Researcher: The target is a lipocalin-like domain-containing protein.

Target sequence: MKKSIIFCALLVLFCSCSNDNIKAVTTDYQGKWELYQMSGNIPNGETTGAAMEWQEYYFFNTDGSFTKSRTRNGTKTEISGTYIITKIQEESFLELTYKTNSELIGSCYGNNKEELTILPNSVLSSSWKNCDGPGLEYKKTN

Starting binder sequence: MTVKELVENPEKYNVYLRPPKGKNKEGKELRQAFVTLTKEEYEELMADKEKNGEPTRGIFPRENKEKGTVFVQIFYYVPKQ

Modeller: All the structures and binding effects here come from computation, not measurement.

Researcher: What does Val72 to Thr do in the binder?

Modeller: Predicted affinity is essentially unchanged. Neither side chain, on the binder's fourth strand, makes steady contact with the target, though neighbouring Phe71 now reaches the target's Gln89. The starting design remains the parent.

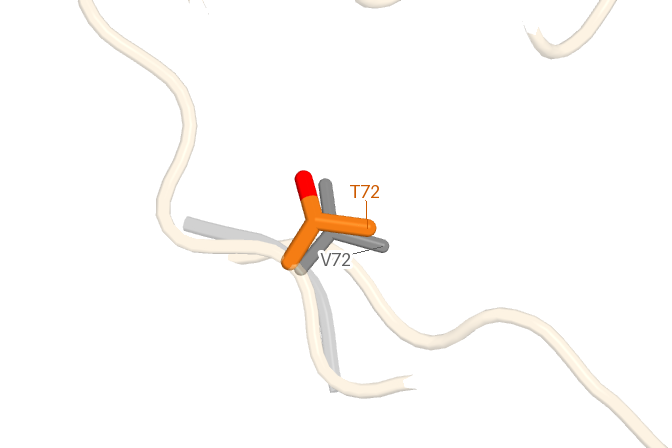
Val72 to Thr, with no target residue close enough to draw; close-ups show old side chains in gray, new ones in orange and target residues in blue. The close-ups each come from a single predicted structure, whose polar contacts are dashed; the text goes by what most predictions agree on, which may be fewer bonds.

Researcher: And Thr36 to Asn, on the second strand?

Modeller: It is predicted to bind about as well, so the parent stays. Thr36 hydrogen-bonds to the target's Gln89 through both side chain and backbone, whereas Asn only grazes Gln89 and Glu90. Those bonds appear dispensable.

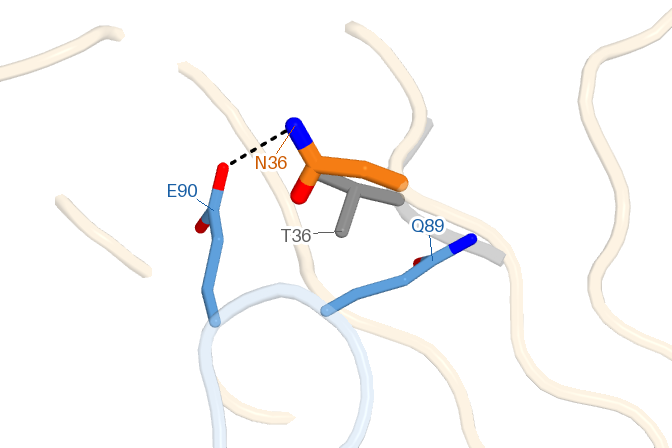
Thr36 to Asn, beside the target's Gln89 and Glu90.

Researcher: What about Glu11 to Ile, Leu30 to Phe and Phe71 to Ala together?

Modeller: That variant is predicted to bind worse. Position 11 has no steady contact either way. Phe30 still lies against the target's Tyr109 but lacks leucine's backbone hydrogen bond to it. Ala71 keeps contact with the target's Glu91 but falls short of Phe93, which the larger ring reaches. Either loss could contribute.

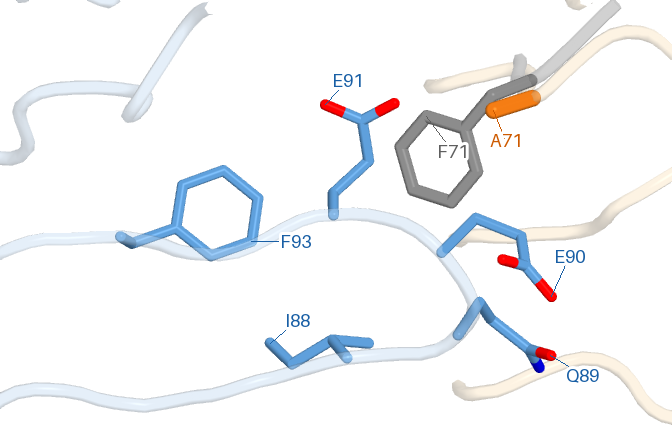
Phe71 to Ala, with the target's Ile88, Glu91 and Phe93.

Researcher: How do Asn14 to Asp, Asn24 to Leu and Phe34 to Val fare?

Modeller: Predicted affinity decreases. Asp14 preserves a backbone hydrogen bond to the target's Gln89, Val34 still meets its Ile88, and loop position 24 stays peripheral. The binder's Gln32 loses its hydrogen bond to the target's Tyr109, but other contacts form, so the cause is unclear.

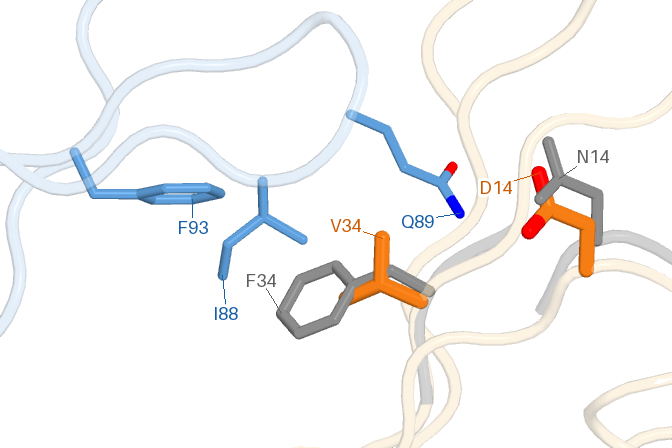
Phe34 to Val and Asn14 to Asp, near the target's Ile88, Gln89 and Phe93.

Researcher: What does Leu30 to Asn do alone?

Modeller: It brings a large predicted loss, and the binder can no longer be placed reliably. Leu30, on the second strand, rests against the target's Tyr109 and hydrogen-bonds to it through the backbone. A polar amide is probably a poor substitute for leucine beside that aromatic ring.

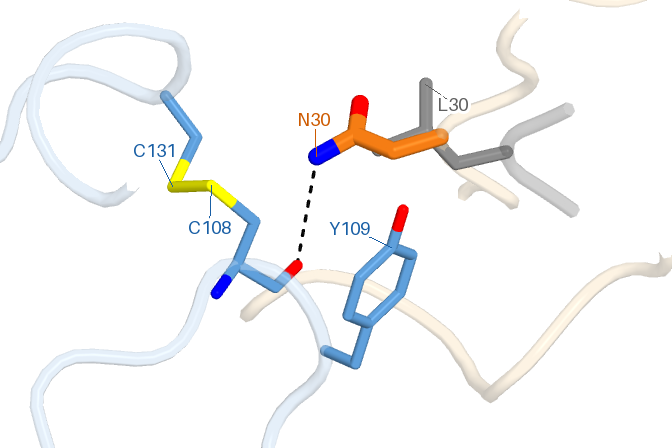
Leu30 to Asn, with the target's Cys108, Tyr109 and Cys131.

Researcher: And Gly22 to Ala?

Modeller: This is predicted to diminish binding sharply, leaving the pose uncertain. Gly22 only brushes the target's Tyr109, so contacts explain little. Its loop may need a backbone shape that glycine allows, or have no room for a methyl group.

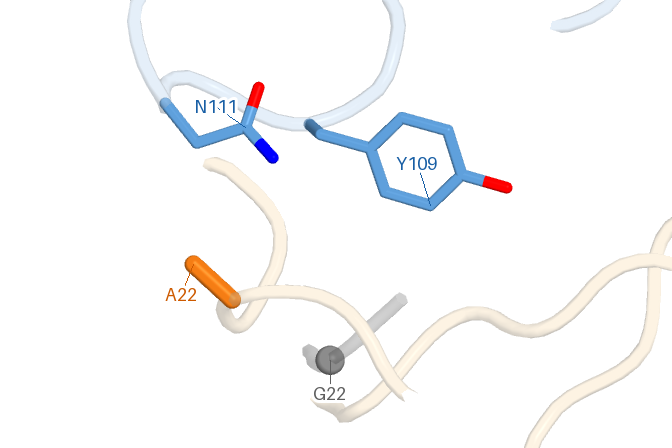
Gly22 to Ala, near the target's Tyr109 and Asn111.

Researcher: What about its neighbour, Lys21 to Ser?

Modeller: Predicted binding holds steady, and the parent is unchanged. Serine touches the target's Tyr109 as lysine does, suggesting that the long, charged side chain is optional in this parent.

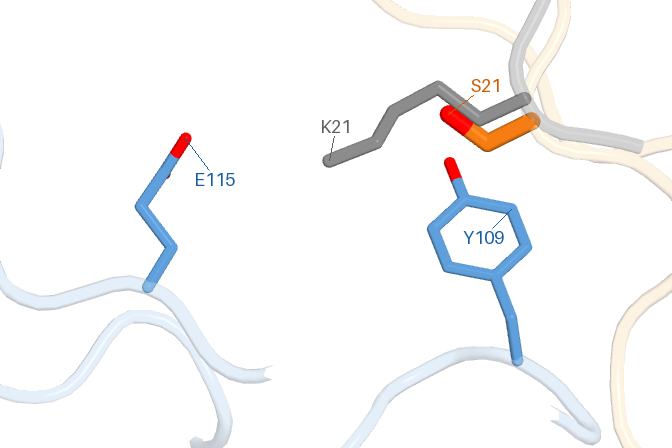
Lys21 to Ser, with the target's Tyr109 and Glu115.

Researcher: Suppose Leu30 to Ile?

Modeller: It is predicted to bind worse. Isoleucine makes only glancing contact with the target's Tyr109, and the backbone hydrogen bond disappears. It is just as hydrophobic but branches closer to the backbone, so shape seems to matter here too.

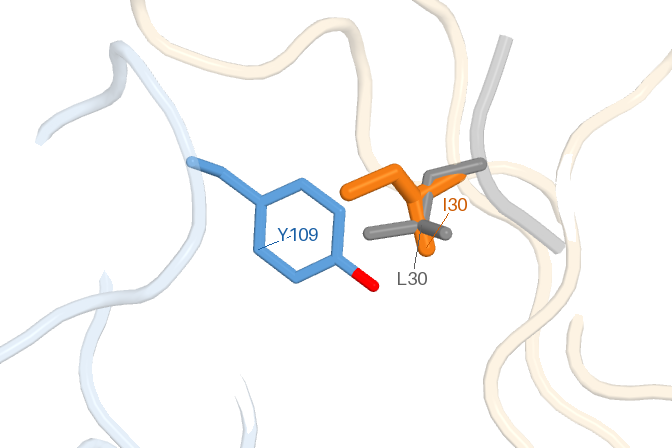
Leu30 to Ile, beside the target's Tyr109.

Researcher: What comes of Lys21 to Gly, Phe34 to Tyr and Phe60 to Arg?

Modeller: There is no real predicted change, so the parent stands. Gly21 trades contact with the target's Tyr109 for a backbone hydrogen bond to Asn111. Tyr34 keeps the target's Ile88, reaches Phe93 and hydrogen-bonds to Glu115. Arg60 still lies against the target's Asn130, adding hydrogen bonds to it and the Lys129 backbone. Such bonds may merely repay the cost of taking polar groups out of water.

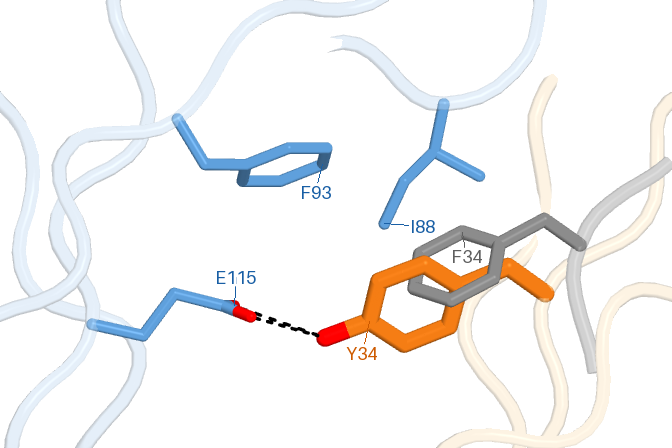
Phe34 to Tyr, with the target's Ile88, Phe93 and Glu115.

Researcher: And Asn24 to Asp, Arg62 to Lys and Phe75 to Pro?

Modeller: This variant is predicted to bind better and becomes the parent. Asp24 remains peripheral. Lys62, on the third strand, preserves arginine's salt bridge to the target's Glu91 and exchanges contact with Leu119 for a hydrogen bond to the Ile118 backbone. Pro75 meets the target's Asn130, as phenylalanine does.

The pose also shifts. The binder's Leu30 reaches the target's Cys108, its Arg57 engages the target's Gly40, and its Phe60 leaves Asn130 for a target patch around Thr117 and Ser125. The new seating may explain the gain, but no single mutation can be credited.

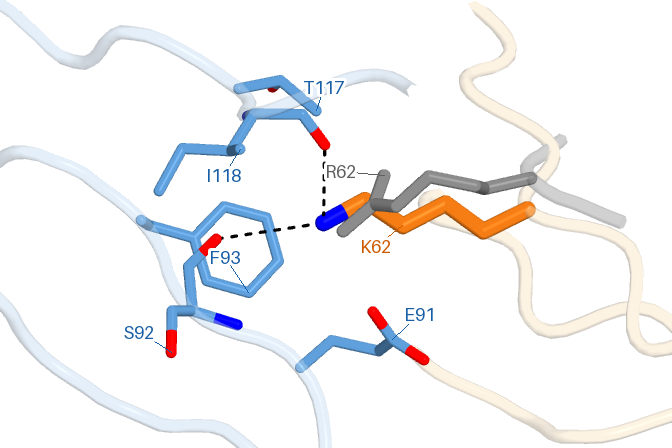
Arg62 to Lys, with the old binder laid onto the new pose near the target's Glu91, Phe93 and Ile118.

Researcher: From there, what about Asp24 to Trp, Phe60 to Tyr and Phe71 to Ile?

Modeller: Predicted affinity decreases steeply, and no dependable pose emerges. In the parent, Phe60 covers the target's Thr117, Ser125, Ser127 and Lys129, while Phe71 lies across its Gln89, Glu91 and Phe93. Altering those rings could spoil the fit, as could the added bulk at 24.

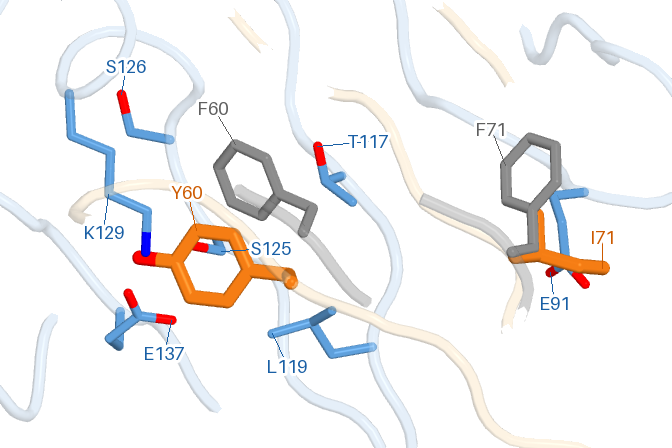
Phe60 to Tyr and Phe71 to Ile, laid onto the parent's pose near the target's Glu91, Thr117, Ser125 and Lys129.

Researcher: What does Val72 to Thr do in this parent?

Modeller: Here it gives a predicted gain and is carried forward. Position 72 still has no steady target contact, so the effect is presumably indirect. The binder's Lys21 gains a salt bridge to the target's Glu115, and its Phe34 spreads onto the target's Gln89 and Glu91, though some contacts elsewhere lapse. A mutation that is neutral in one parent can matter in another.

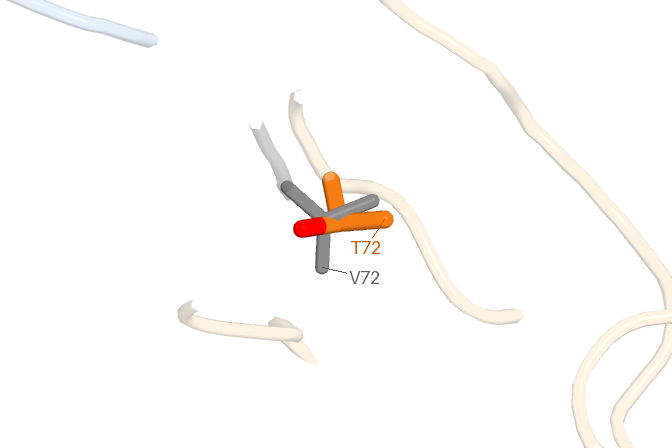
Val72 to Thr, with no target residue near enough to show.

Researcher: And Asp24 to His?

Modeller: It is predicted to bind far worse, without a trustworthy pose. Asp24 only skims the target's Cys108 and Tyr109, so direct contacts don't account for this. A small carboxylate may support the binder's loop in a way that a ring cannot.

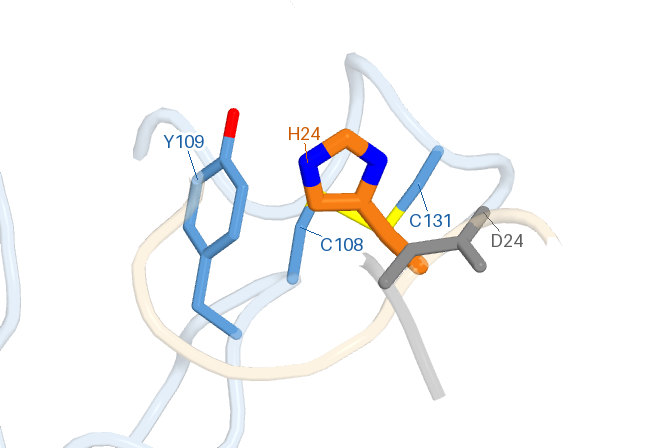
Asp24 to His, laid onto the parent's pose beside the target's Cys108, Tyr109 and Cys131.

Researcher: How does Lys21 to Met fare?

Modeller: The predicted loss is large. Methionine touches the target's Tyr109 and Cys108 but cannot form lysine's salt bridge to Glu115. The pose shifts, and the binder loses backbone hydrogen bonds from Lys25 to the target's Cys108 and from Leu30 to its Tyr109. Since serine is tolerated in the starting design, the charge may matter only in this parent, or methionine itself may displace the loop.

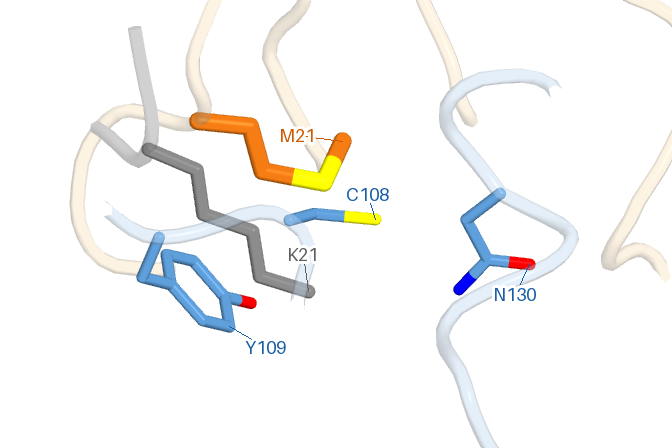
Lys21 to Met, with the old binder laid onto the new pose near the target's Cys108, Tyr109 and Asn130.

Researcher: What about Phe71 to Trp?

Modeller: That is predicted to diminish binding greatly. Phe71 lies along the target's Gln89, Glu90 and Glu91, whereas tryptophan keeps only Glu91. The binder's Arg57 also loses its backbone hydrogen bond to the target's Asn130. The larger ring probably cannot settle into the same space.

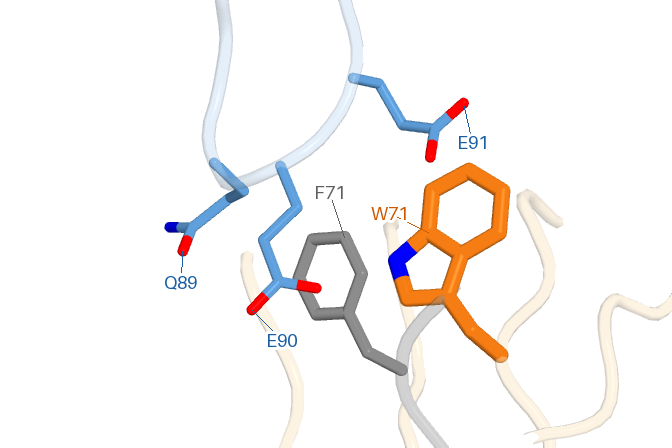
Phe71 to Trp, against the target's Gln89, Glu90 and Glu91.

Researcher: And Arg18 to Phe, Phe34 to Leu and Phe60 to Trp?

Modeller: Together they are predicted to bind much worse. Phe18 touches the target's Ile88 but forfeits arginine's salt bridges to Glu95 and Glu115. Leu34 retains only Gln89 from the target patch that phenylalanine covers. Trp60 leaves the target's Thr117, Leu119 and Ser125 for Gly40 and Lys129. Their shares in the loss cannot be separated.

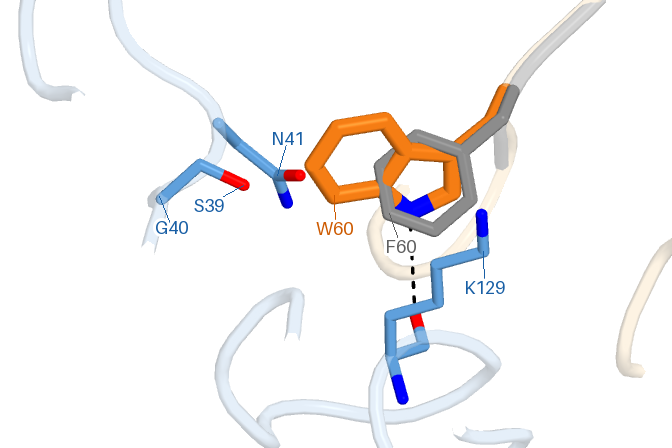
Phe60 to Trp, with the old binder laid onto the new pose near the target's Gly40, Asn41 and Lys129.

Researcher: What happens with Asp24 to Phe?

Modeller: Predicted affinity drops sharply, and the binder's placement is uncertain. As with histidine, little direct contact is at stake, which suggests that this loop position, beside the target's Cys108 and Tyr109, accommodates rings poorly.

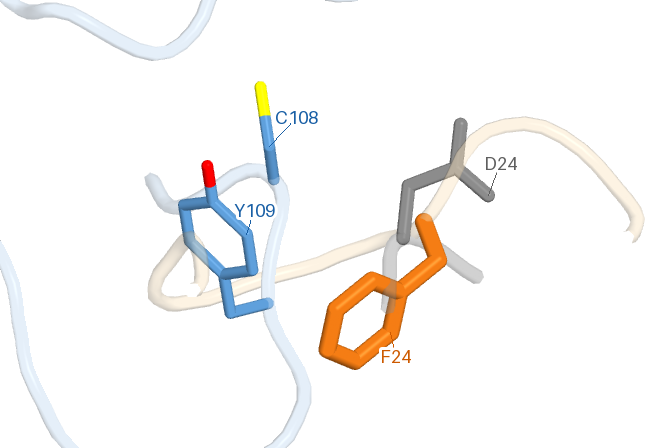
Asp24 to Phe, laid onto the parent's pose beside the target's Cys108 and Tyr109.

Researcher: What about Arg18 to Asn, Phe34 to Ser and Arg57 to Leu?

Modeller: They bring a heavy predicted loss, with no reliable pose. Asn18 lacks the charge to pair with the target's glutamates, and Ser34 has no ring to cover its Ile88 and Phe93. In the parent, Arg57 hydrogen-bonds to the target's Asn41 and Gly133 backbone, which a leucine side chain cannot do. Any of these could be responsible.

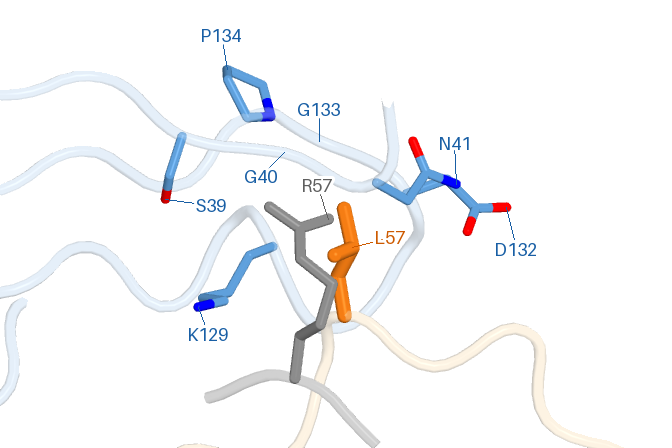
Arg57 to Leu, with the target's Gly40, Asn41, Lys129 and Gly133.

Researcher: And Lys21 to Pro?

Modeller: It is predicted to bind far worse, and no convincing pose is found. Proline cannot supply lysine's salt bridge to the target's Glu115, and its rigid backbone may distort the loop beside the target's Tyr109.

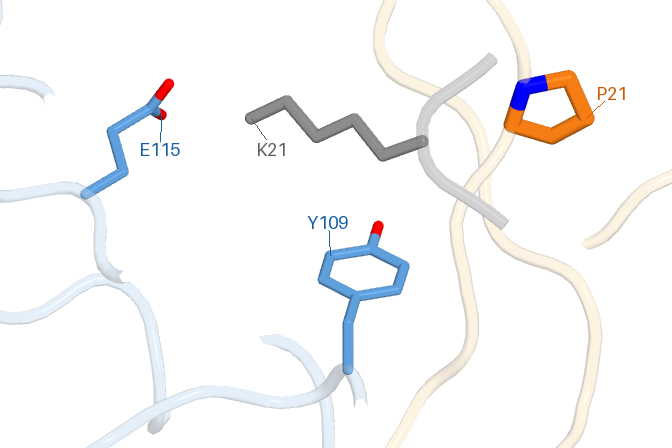
Lys21 to Pro, laid onto the parent's pose near the target's Tyr109 and Glu115.

Researcher: Which design comes out best overall?

Modeller: The one carrying Asn24 to Asp, Arg62 to Lys, Val72 to Thr and Phe75 to Pro. It is predicted to bind far better than the starting design, with a confidently modelled interface.

Final sequence: MTVKELVENPEKYNVYLRPPKGKDKEGKELRQAFVTLTKEEYEELMADKEKNGEPTRGIFPKENKEKGTVFTQIPYYVPKQ

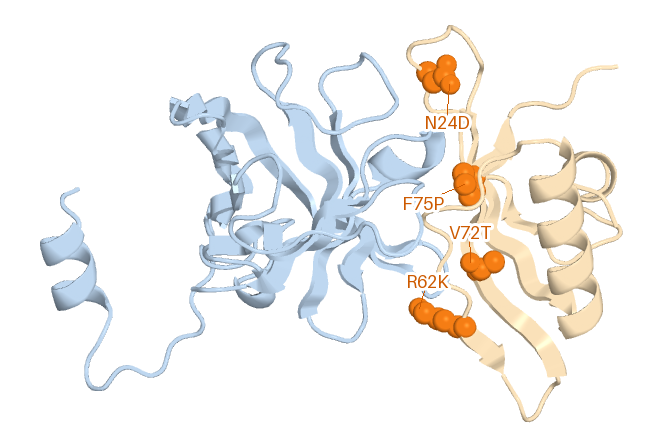
The final complex, with the target in pale blue, the binder in pale orange and side chains that differ from the start as orange spheres.

Researcher: What does this target want from a binder?

Modeller: The predictions favor leucine at binder position 30 against the target's Cys108 and Tyr109, secured by backbone hydrogen bonds from positions 25 and 30. They favor phenylalanines at 34 and 71 along the target's stretch from Ile88 to Phe93, and another at 60 over its Thr117, Leu119 and Ser125.

Positive charges meet the target's glutamates: Arg18 pairs with Glu95 and Glu115, Lys21 with Glu115, and Lys62 with Glu91. The binder's Arg57 hydrogen-bonds around the target's Asn41 and Gly133. Support for positions 18, 34, 57, 60 and 62, and for Pro75, rests on contacts and combined mutations.

The predictions also favor Gly22, a small polar residue at 24 and, in the shifted pose, Thr72, although these make little or no target contact. They argue against rings at 24, methionine or proline at 21, asparagine or isoleucine at 30, and tryptophan at 71.